# A helical minibinder against a DUF4180 protein

An arginine projects from one end of this binding site, with a lysine nearby and a largely nonpolar patch running alongside. The site belongs to a DUF4180 domain-containing protein from Anaerolineae, and the binder was a 67-residue miniprotein. All structures and binding outcomes here were computed, with nothing measured at the bench.

Target: MSFKVQEAYNNQYIECDATDFIIRNERDILDLVSASSEYGIPNILIYEANFSPEFFDLKTTLAGALFQKFANYHLRGAAVISLGNITSQRFKELILESNKGNLFRFFEDKTAAEKWLAQG

Starting binder: GRKRRQLRELRPSMRRLRRLTREATQAGNAEARDTYRLFLAFDRLLHEDVADSLAAVIAAGGEDVDN

The predicted pose of the binder on its target:
Amino acid sequence: MSFKVQEAYNNQYIECDATDFIIRNERDILDLVSASSEYGIPNILIYEANFSPEFFDLKTTLAGALFQKFANYHLRGAAVISLGNITSQRFKELILESNKGNLFRFFEDKTAAEKWLAQG
Amino acid sequence: GRKRRQLRELRPSMRRLRRLTREATQAGNAEARDTYRLFLAFDRLLHEDVADSLAAVIAAGGEDVDN
């Protein structure tokens, strides 16, 4: 099962299964959109294991596609990742910009991610 | 491929994104403004990342060429 409904801080969110769901391309991003529509929940929690390495390479444009789909379908996303695994300085700069807004944020701590999702 | 098509779309979209950012700012819509700024940042950082890769290839090629 790729997606579960979870609850934290009086907020429901869709949790991606770390072993059964990998974002490799835009079609996989559309699976997130479909899960949100099915459950009526716009908040999505994504783990580092759910990302293919291509996501962290700006040249693949996969990160941009994710942000675009989330904006277009009115989703909010929180990623729980280790910043030490990110080798691209330009991607680290993208994370800083993403973390200024309300669309998509990156966290090292799941609890922080859940609290932020509950604020929207 | 898709990478090239997306880069071209973002380049025409940068003018549109700058306009949308100004409109969101003037309307007091901080959420939309920040989202458009993220898209602008993505396009800029992608261009800079490509430029960094090109510069590294040129430097490596210059070091490999025995002058």

The binder's second helix laid Leu38, Phe39, Phe42 and Leu45 across the patch and presented acidic side chains to the target's Lys59 and Arg90. Throughout, residues numbered up to 53 are the binder's, and higher numbers are the target's. Each variant was built on the baseline, the best design up to that point.

## The central patch and the first helix

F42M: a much worse binder, by prediction. Phe42 had sat mid-interface against Leu58, Thr61, Ala63, Gly64 and Leu94. Methionine kept the last two and reached Phe67, but the binder shifted and Phe39 left Ala71. A broad ring probably covers this surface better than a flexible chain.

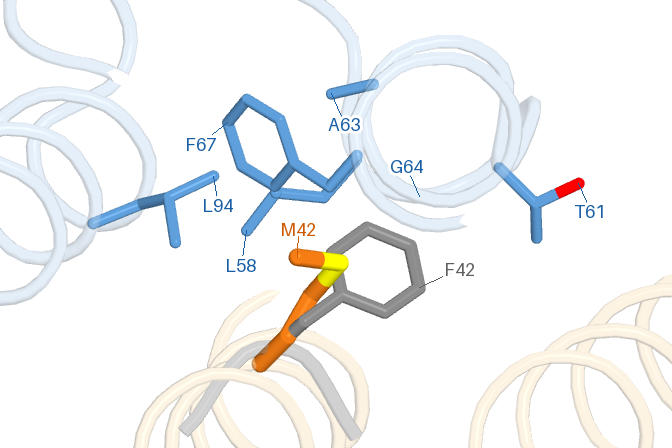
F42M near the target's Leu58, Gly64, Phe67 and Leu94, with the old side chain gray, the new one orange and target residues blue. Dashes in these pictures mark polar contacts in a single prediction; only those that persist from model to model count as bonds in the text.

Against the target, R2K made for an essentially unchanged binder in the model. This first-helix position kept its positive charge, and neither side chain touched the target consistently.

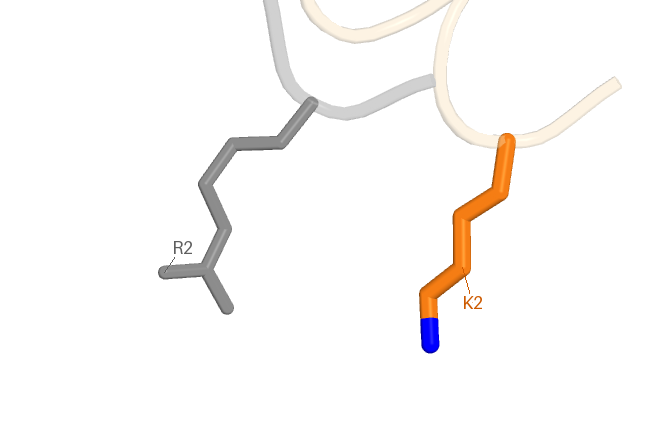
R2K, with the old binder laid onto the new pose and no target residue close enough to draw.

## The polar flanks

The R2P/R33S/T35A/E48M variant's affinity was estimated to be far below the baseline's. Positions 2 and 33 had no steady contacts, and position 35 only grazed Ala71 and Leu103 before and after. Met48 still lay against Arg90 but could not form the glutamate's salt bridge. The binder moved, loosening Leu38 from Glu97 and Leu45 from Arg90. The missing charge pair is a plausible cause, though it was not isolated.

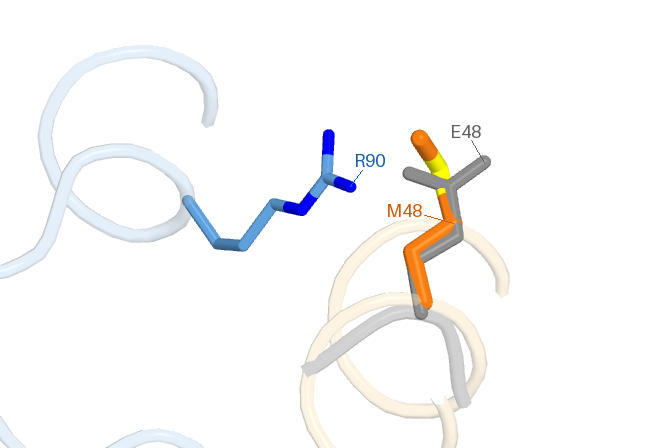
E48M beside the target's Arg90.

With Q6D/L38M/E48R/D49N, predicted binding dropped sharply. The model could not place this binder reliably, so its contacts are unknown. Gln6 had been free of the target, while Leu38 had met Phe67, Glu97 and Ser98. Glu48 and Asp49 had paired with Arg90 and Lys59, respectively, so reversing one charge and neutralizing the other may have been costly.

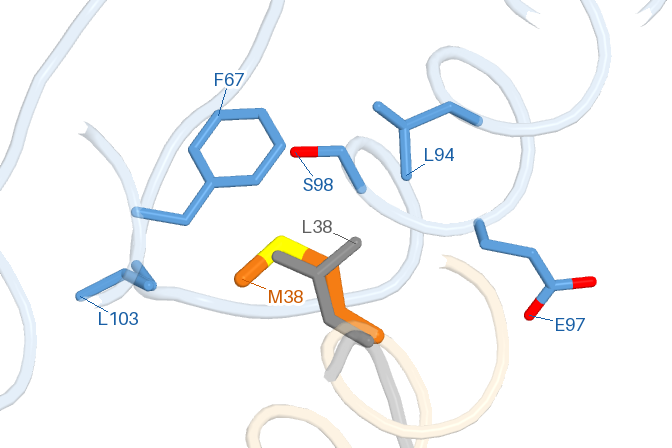
L38M among the target's Phe67, Leu94, Glu97, Ser98 and Leu103.

E31S: a far weaker predicted binder. Glu31 had hydrogen-bonded to Asn102, in a target loop at the opposite end of the site from Arg90. Serine made no lasting contact, and the binder settled differently, suggesting that the carboxylate had helped anchor this end.

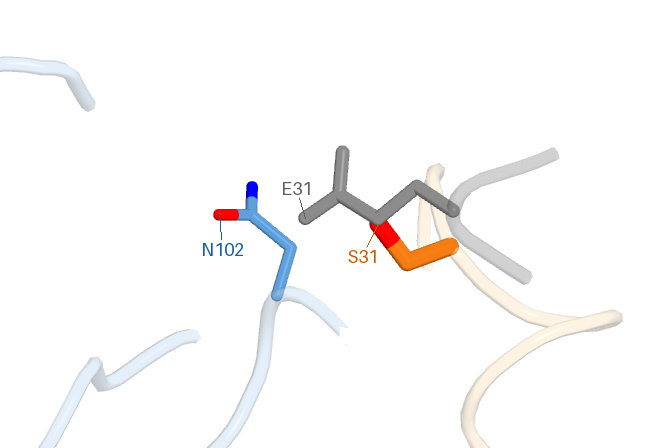
E31S beside the target's Asn102.

## The Phe67 pocket and its surroundings

L38F made for a better binder in the model and became the baseline. The ring retained leucine's contacts with Phe67, Glu97 and Ser98 and added Leu94 and Leu103, plausibly filling more nonpolar space. As the binder adjusted, Phe42 traded Thr61 for Phe67, Leu45 left Arg90, and a hydrogen bond from Gln6 to the Lys59 backbone replaced Ser53's bond to that lysine.

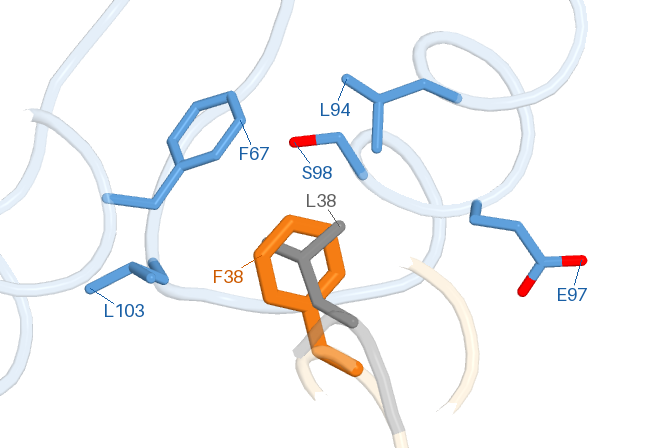
L38F with the target's Phe67, Leu94, Glu97, Ser98 and Leu103.

The K3L variant's estimated affinity was close to the baseline's. Leucine brushed Lys59, where the original side chain had no steady contact, and Ser53 regained its hydrogen bond. The edit was not kept.

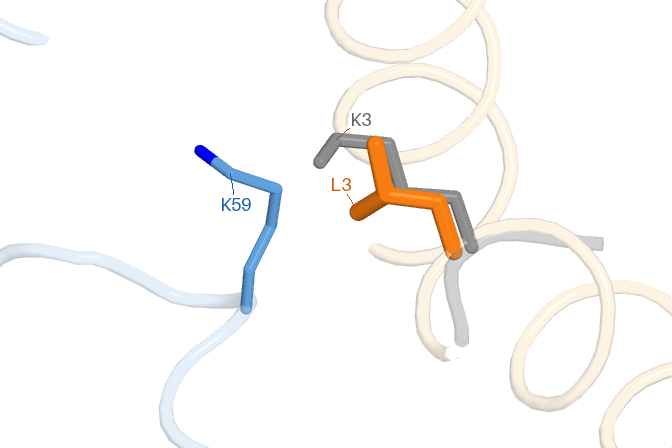
K3L near the target's Lys59.

With T35I/F42E/D49Y/V50D, modelled binding fell steeply, and no dependable arrangement of the complex emerged. Thr35 had only skimmed Ala71, and Val50 had rested against Lys59. The edits also removed Asp49's salt bridge to Lys59 and replaced the central ring with a carboxylate. Burying charge against leucines is generally expensive, but the blame could not be assigned to one edit.

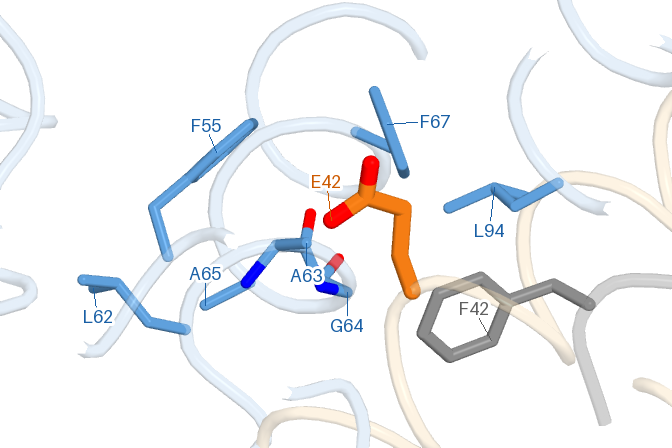
F42E laid onto the earlier design's pose, near the target's Ala63, Gly64, Phe67 and Leu94.

R4A: a much poorer binder, according to the model. Neither residue contacted the target steadily. Elsewhere, Phe38 lost Leu103, and the hydrogen bond to Lys59 passed from Gln6 back to Ser53. These small changes do not explain so large a drop.

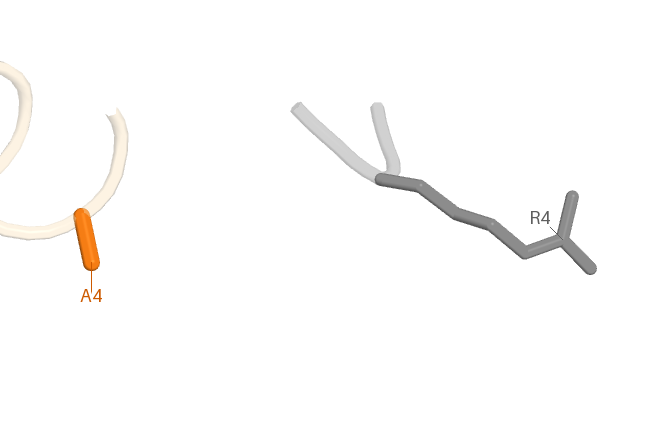
R4A, with the old binder laid onto the new pose and no target residue within drawing range.

Against the target, P12A/F38L/H47Y/S53D made for a better predicted binder, and all four edits were carried forward. Positions 12 and 47 stayed out of contact, although alanine generally suits a helix better than proline. Leu38 gave up the ring's extra contacts, while Phe42 recovered Thr61 and Leu45 recovered Arg90. Asp53 formed a salt bridge with Lys59, and Asp49 switched its own from Lys59 to Arg90. This sharing of the two positive charges may have helped, but S53D was never tested alone.

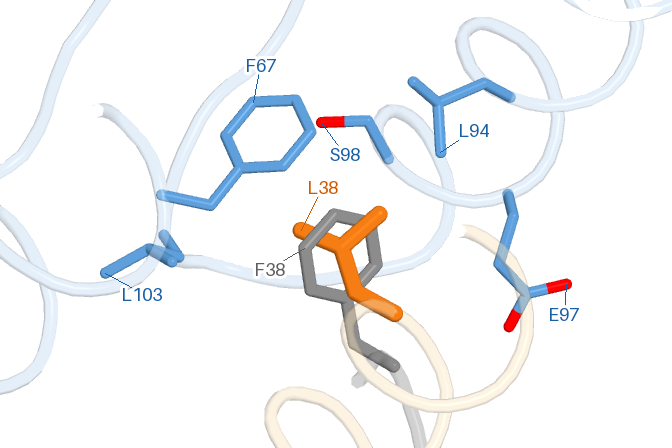
F38L among the target's Phe67, Leu94, Glu97, Ser98 and Leu103.

## Along the second helix

The T35P/E48R/D49F/D52G variant's affinity was estimated to be far lower than the new baseline's. All three salt bridges to Arg90 vanished. Arg48 put like charge beside it, Phe49 offered only packing against Leu58, Lys59 and Arg90, and Gly52 lost contact. Pro35 pressed against Ala71, but proline and glycine both tend to destabilize helices, so charge and backbone effects may have combined.

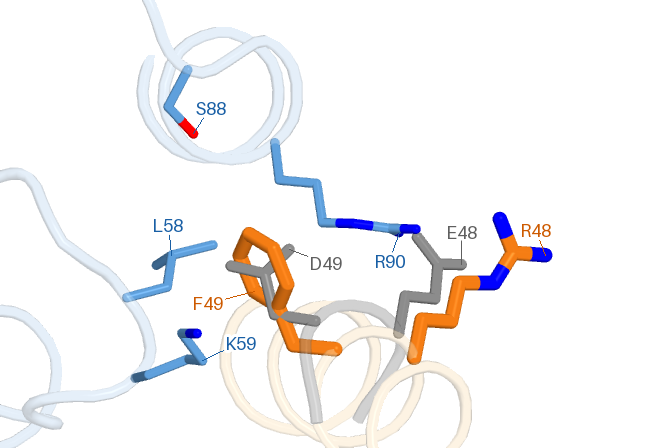
D49F and E48R near the target's Leu58, Lys59 and Arg90.

With E31K/L38Q/A41G/D49E, computed binding dropped. Lys31 lost the glutamate's by now faint contact with Asn102, and Gly41 scarcely reached Glu97. Gln38 exchanged leucine's packing for hydrogen bonds to the Glu97 and Ser98 backbone. Glu49 bridged both Lys59 and Arg90, but Phe42 left Leu58, Thr61 and Ala63 for Phe67 and Glu97. The added polar bonds apparently could not offset the disturbed packing.

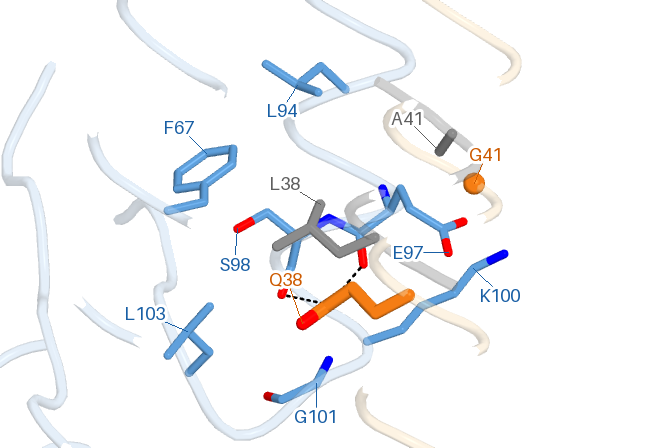
L38Q and A41G near the target's Phe67, Glu97 and Ser98.

L38F: on this baseline, a worse predicted binder. The ring again added Leu94 and Leu103, and Phe42 again traded Thr61 for Phe67, while Glu48 came near the like-charged Glu93. The edit that had helped the starting design thus hurt alongside Ala12, Tyr47 and Asp53. Perhaps the larger ring favored a seating that suited the revised binder less well.

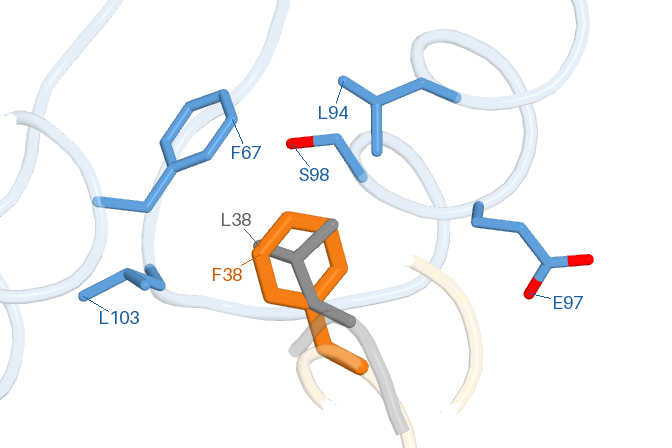
L38F with the target's Phe67, Leu94 and Leu103.

L46E/E48D/D49A/D53E made for a far worse binder in the model. Position 46 left Lys59 for Thr61 and a hydrogen bond to the Gly64 backbone. Asp48 and Ala49 formed no salt bridges with Arg90, and Glu53 touched Lys59 without pairing with it. The binder shifted, pulling Leu38 off Phe67 and Ser98, and Phe42 off Leu58. The variant was just as acidic overall, which suggests that placement mattered more than net charge.

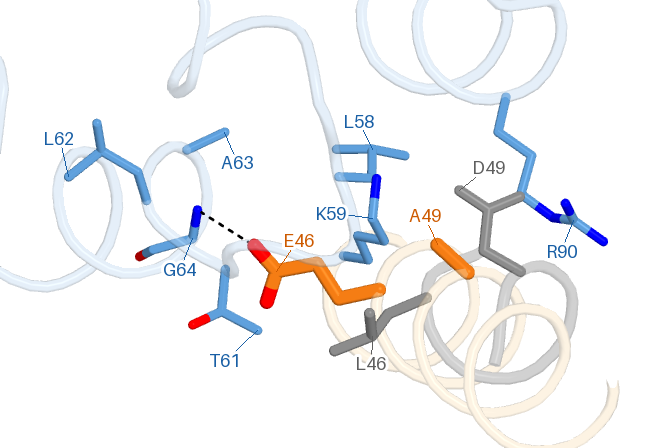
L46E and D49A near the target's Lys59, Thr61, Gly64 and Arg90.

## Beside Glu93 and Arg90

The A41E variant's estimated affinity was about level with the baseline's, and the edit was not retained. Glutamate kept alanine's contact with Glu97 while approaching the like-charged Glu93. Solvent at this edge may have softened the repulsion.

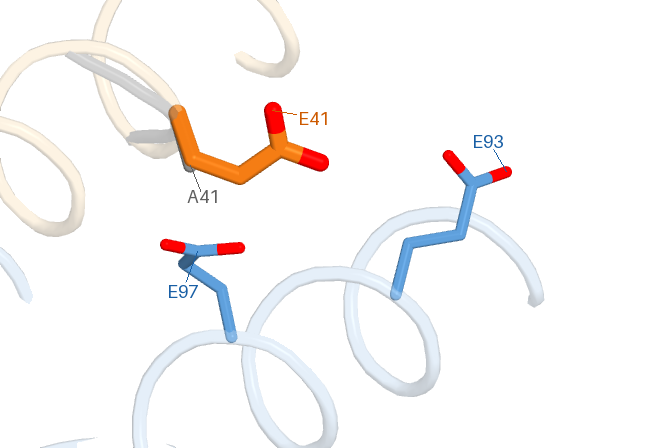
A41E beside the target's Glu93 and Glu97.

With L45Q, predicted binding fell heavily. Leu45 had nestled against Arg90, Glu93 and Leu94, whereas glutamine met only Arg90, to which it hydrogen-bonded. The binder moved, with Leu38 losing Phe67 and Ser98, and Phe39 losing Gln68. Leucine probably fits because it covers both Leu94 and the nonpolar stems of the charged residues.

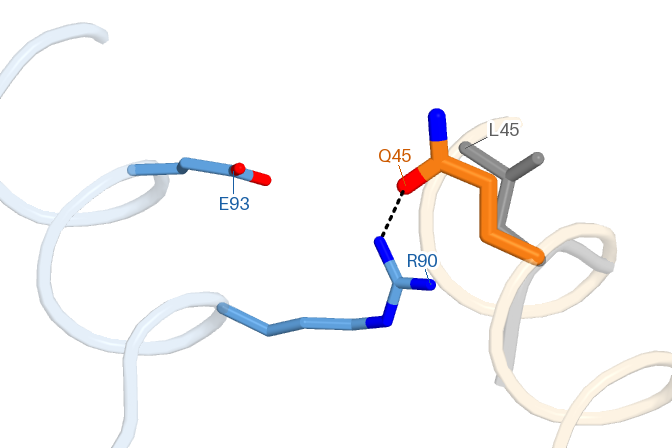
L45Q near the target's Arg90 and Glu93, with the old binder laid onto the new pose.

E31D/R37K/L46M/D49E: no real change in predicted binding, so the baseline stood. Asp31 hydrogen-bonded to Asn102, Lys37 grazed Glu97 as arginine had, and Met46 stayed against Lys59. Glu49 kept the salt bridge to Arg90 and added contact with Leu58, while Phe42 lost Ala63. Each edit preserved its position's chemical character, which likely explains the tolerance.

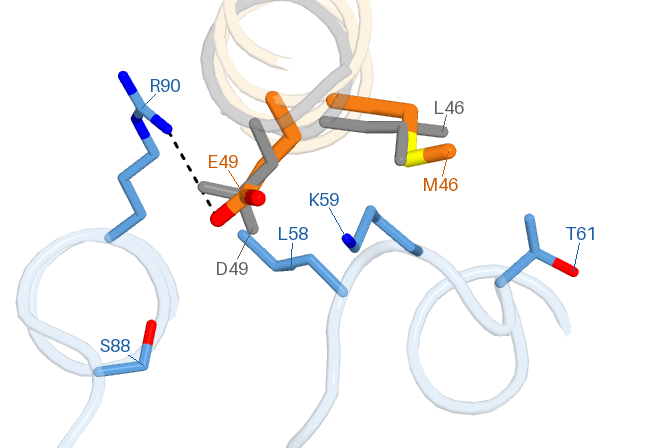
D49E and L46M near the target's Leu58, Lys59 and Arg90.

## The interface as a whole

The best design differed from the start by P12A/H47Y/S53D, with position 38 back at leucine. It was predicted to bind far better than the starting design, through a confidently modelled interface.

Final binder: GRKRRQLRELRASMRRLRRLTREATQAGNAEARDTYRLFLAFDRLLYEDVADDLAAVIAAGGEDVDN

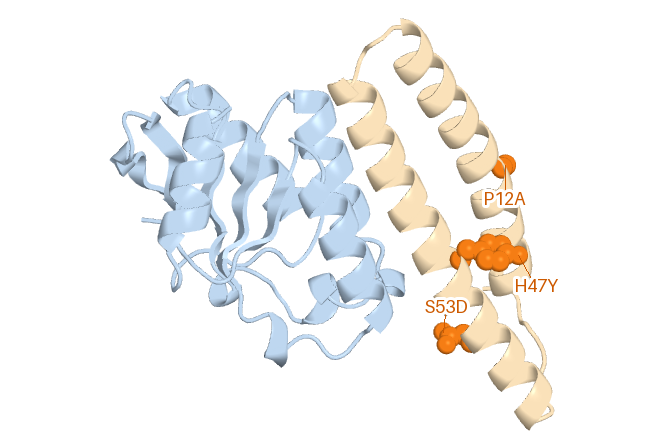
The final complex, with the target pale blue, the binder pale orange and side chains that differ from the start as orange spheres.

The predictions favor a nonpolar core on the second helix, with phenylalanine at 42 over Leu58, Gly64 and Leu94, and leucine at 45 against Arg90, Glu93 and Leu94. Position 38 needs a hydrophobic side chain by Phe67, with leucine preferred in the final background. Phe39, never varied, covers Phe67 and Gln68.

Around that core, they favor carboxylates at 48, 49 and 52 for Arg90, and aspartate at 53 for Lys59, although this evidence came from combined edits. An acidic residue at 31 and a nonpolar one at 46 also appear suitable, and Arg4 is worth keeping despite its unexplained role. The changes to avoid are polar side chains in the core, loss of the ring at 42, and removal or reversal of the negative charges facing Arg90.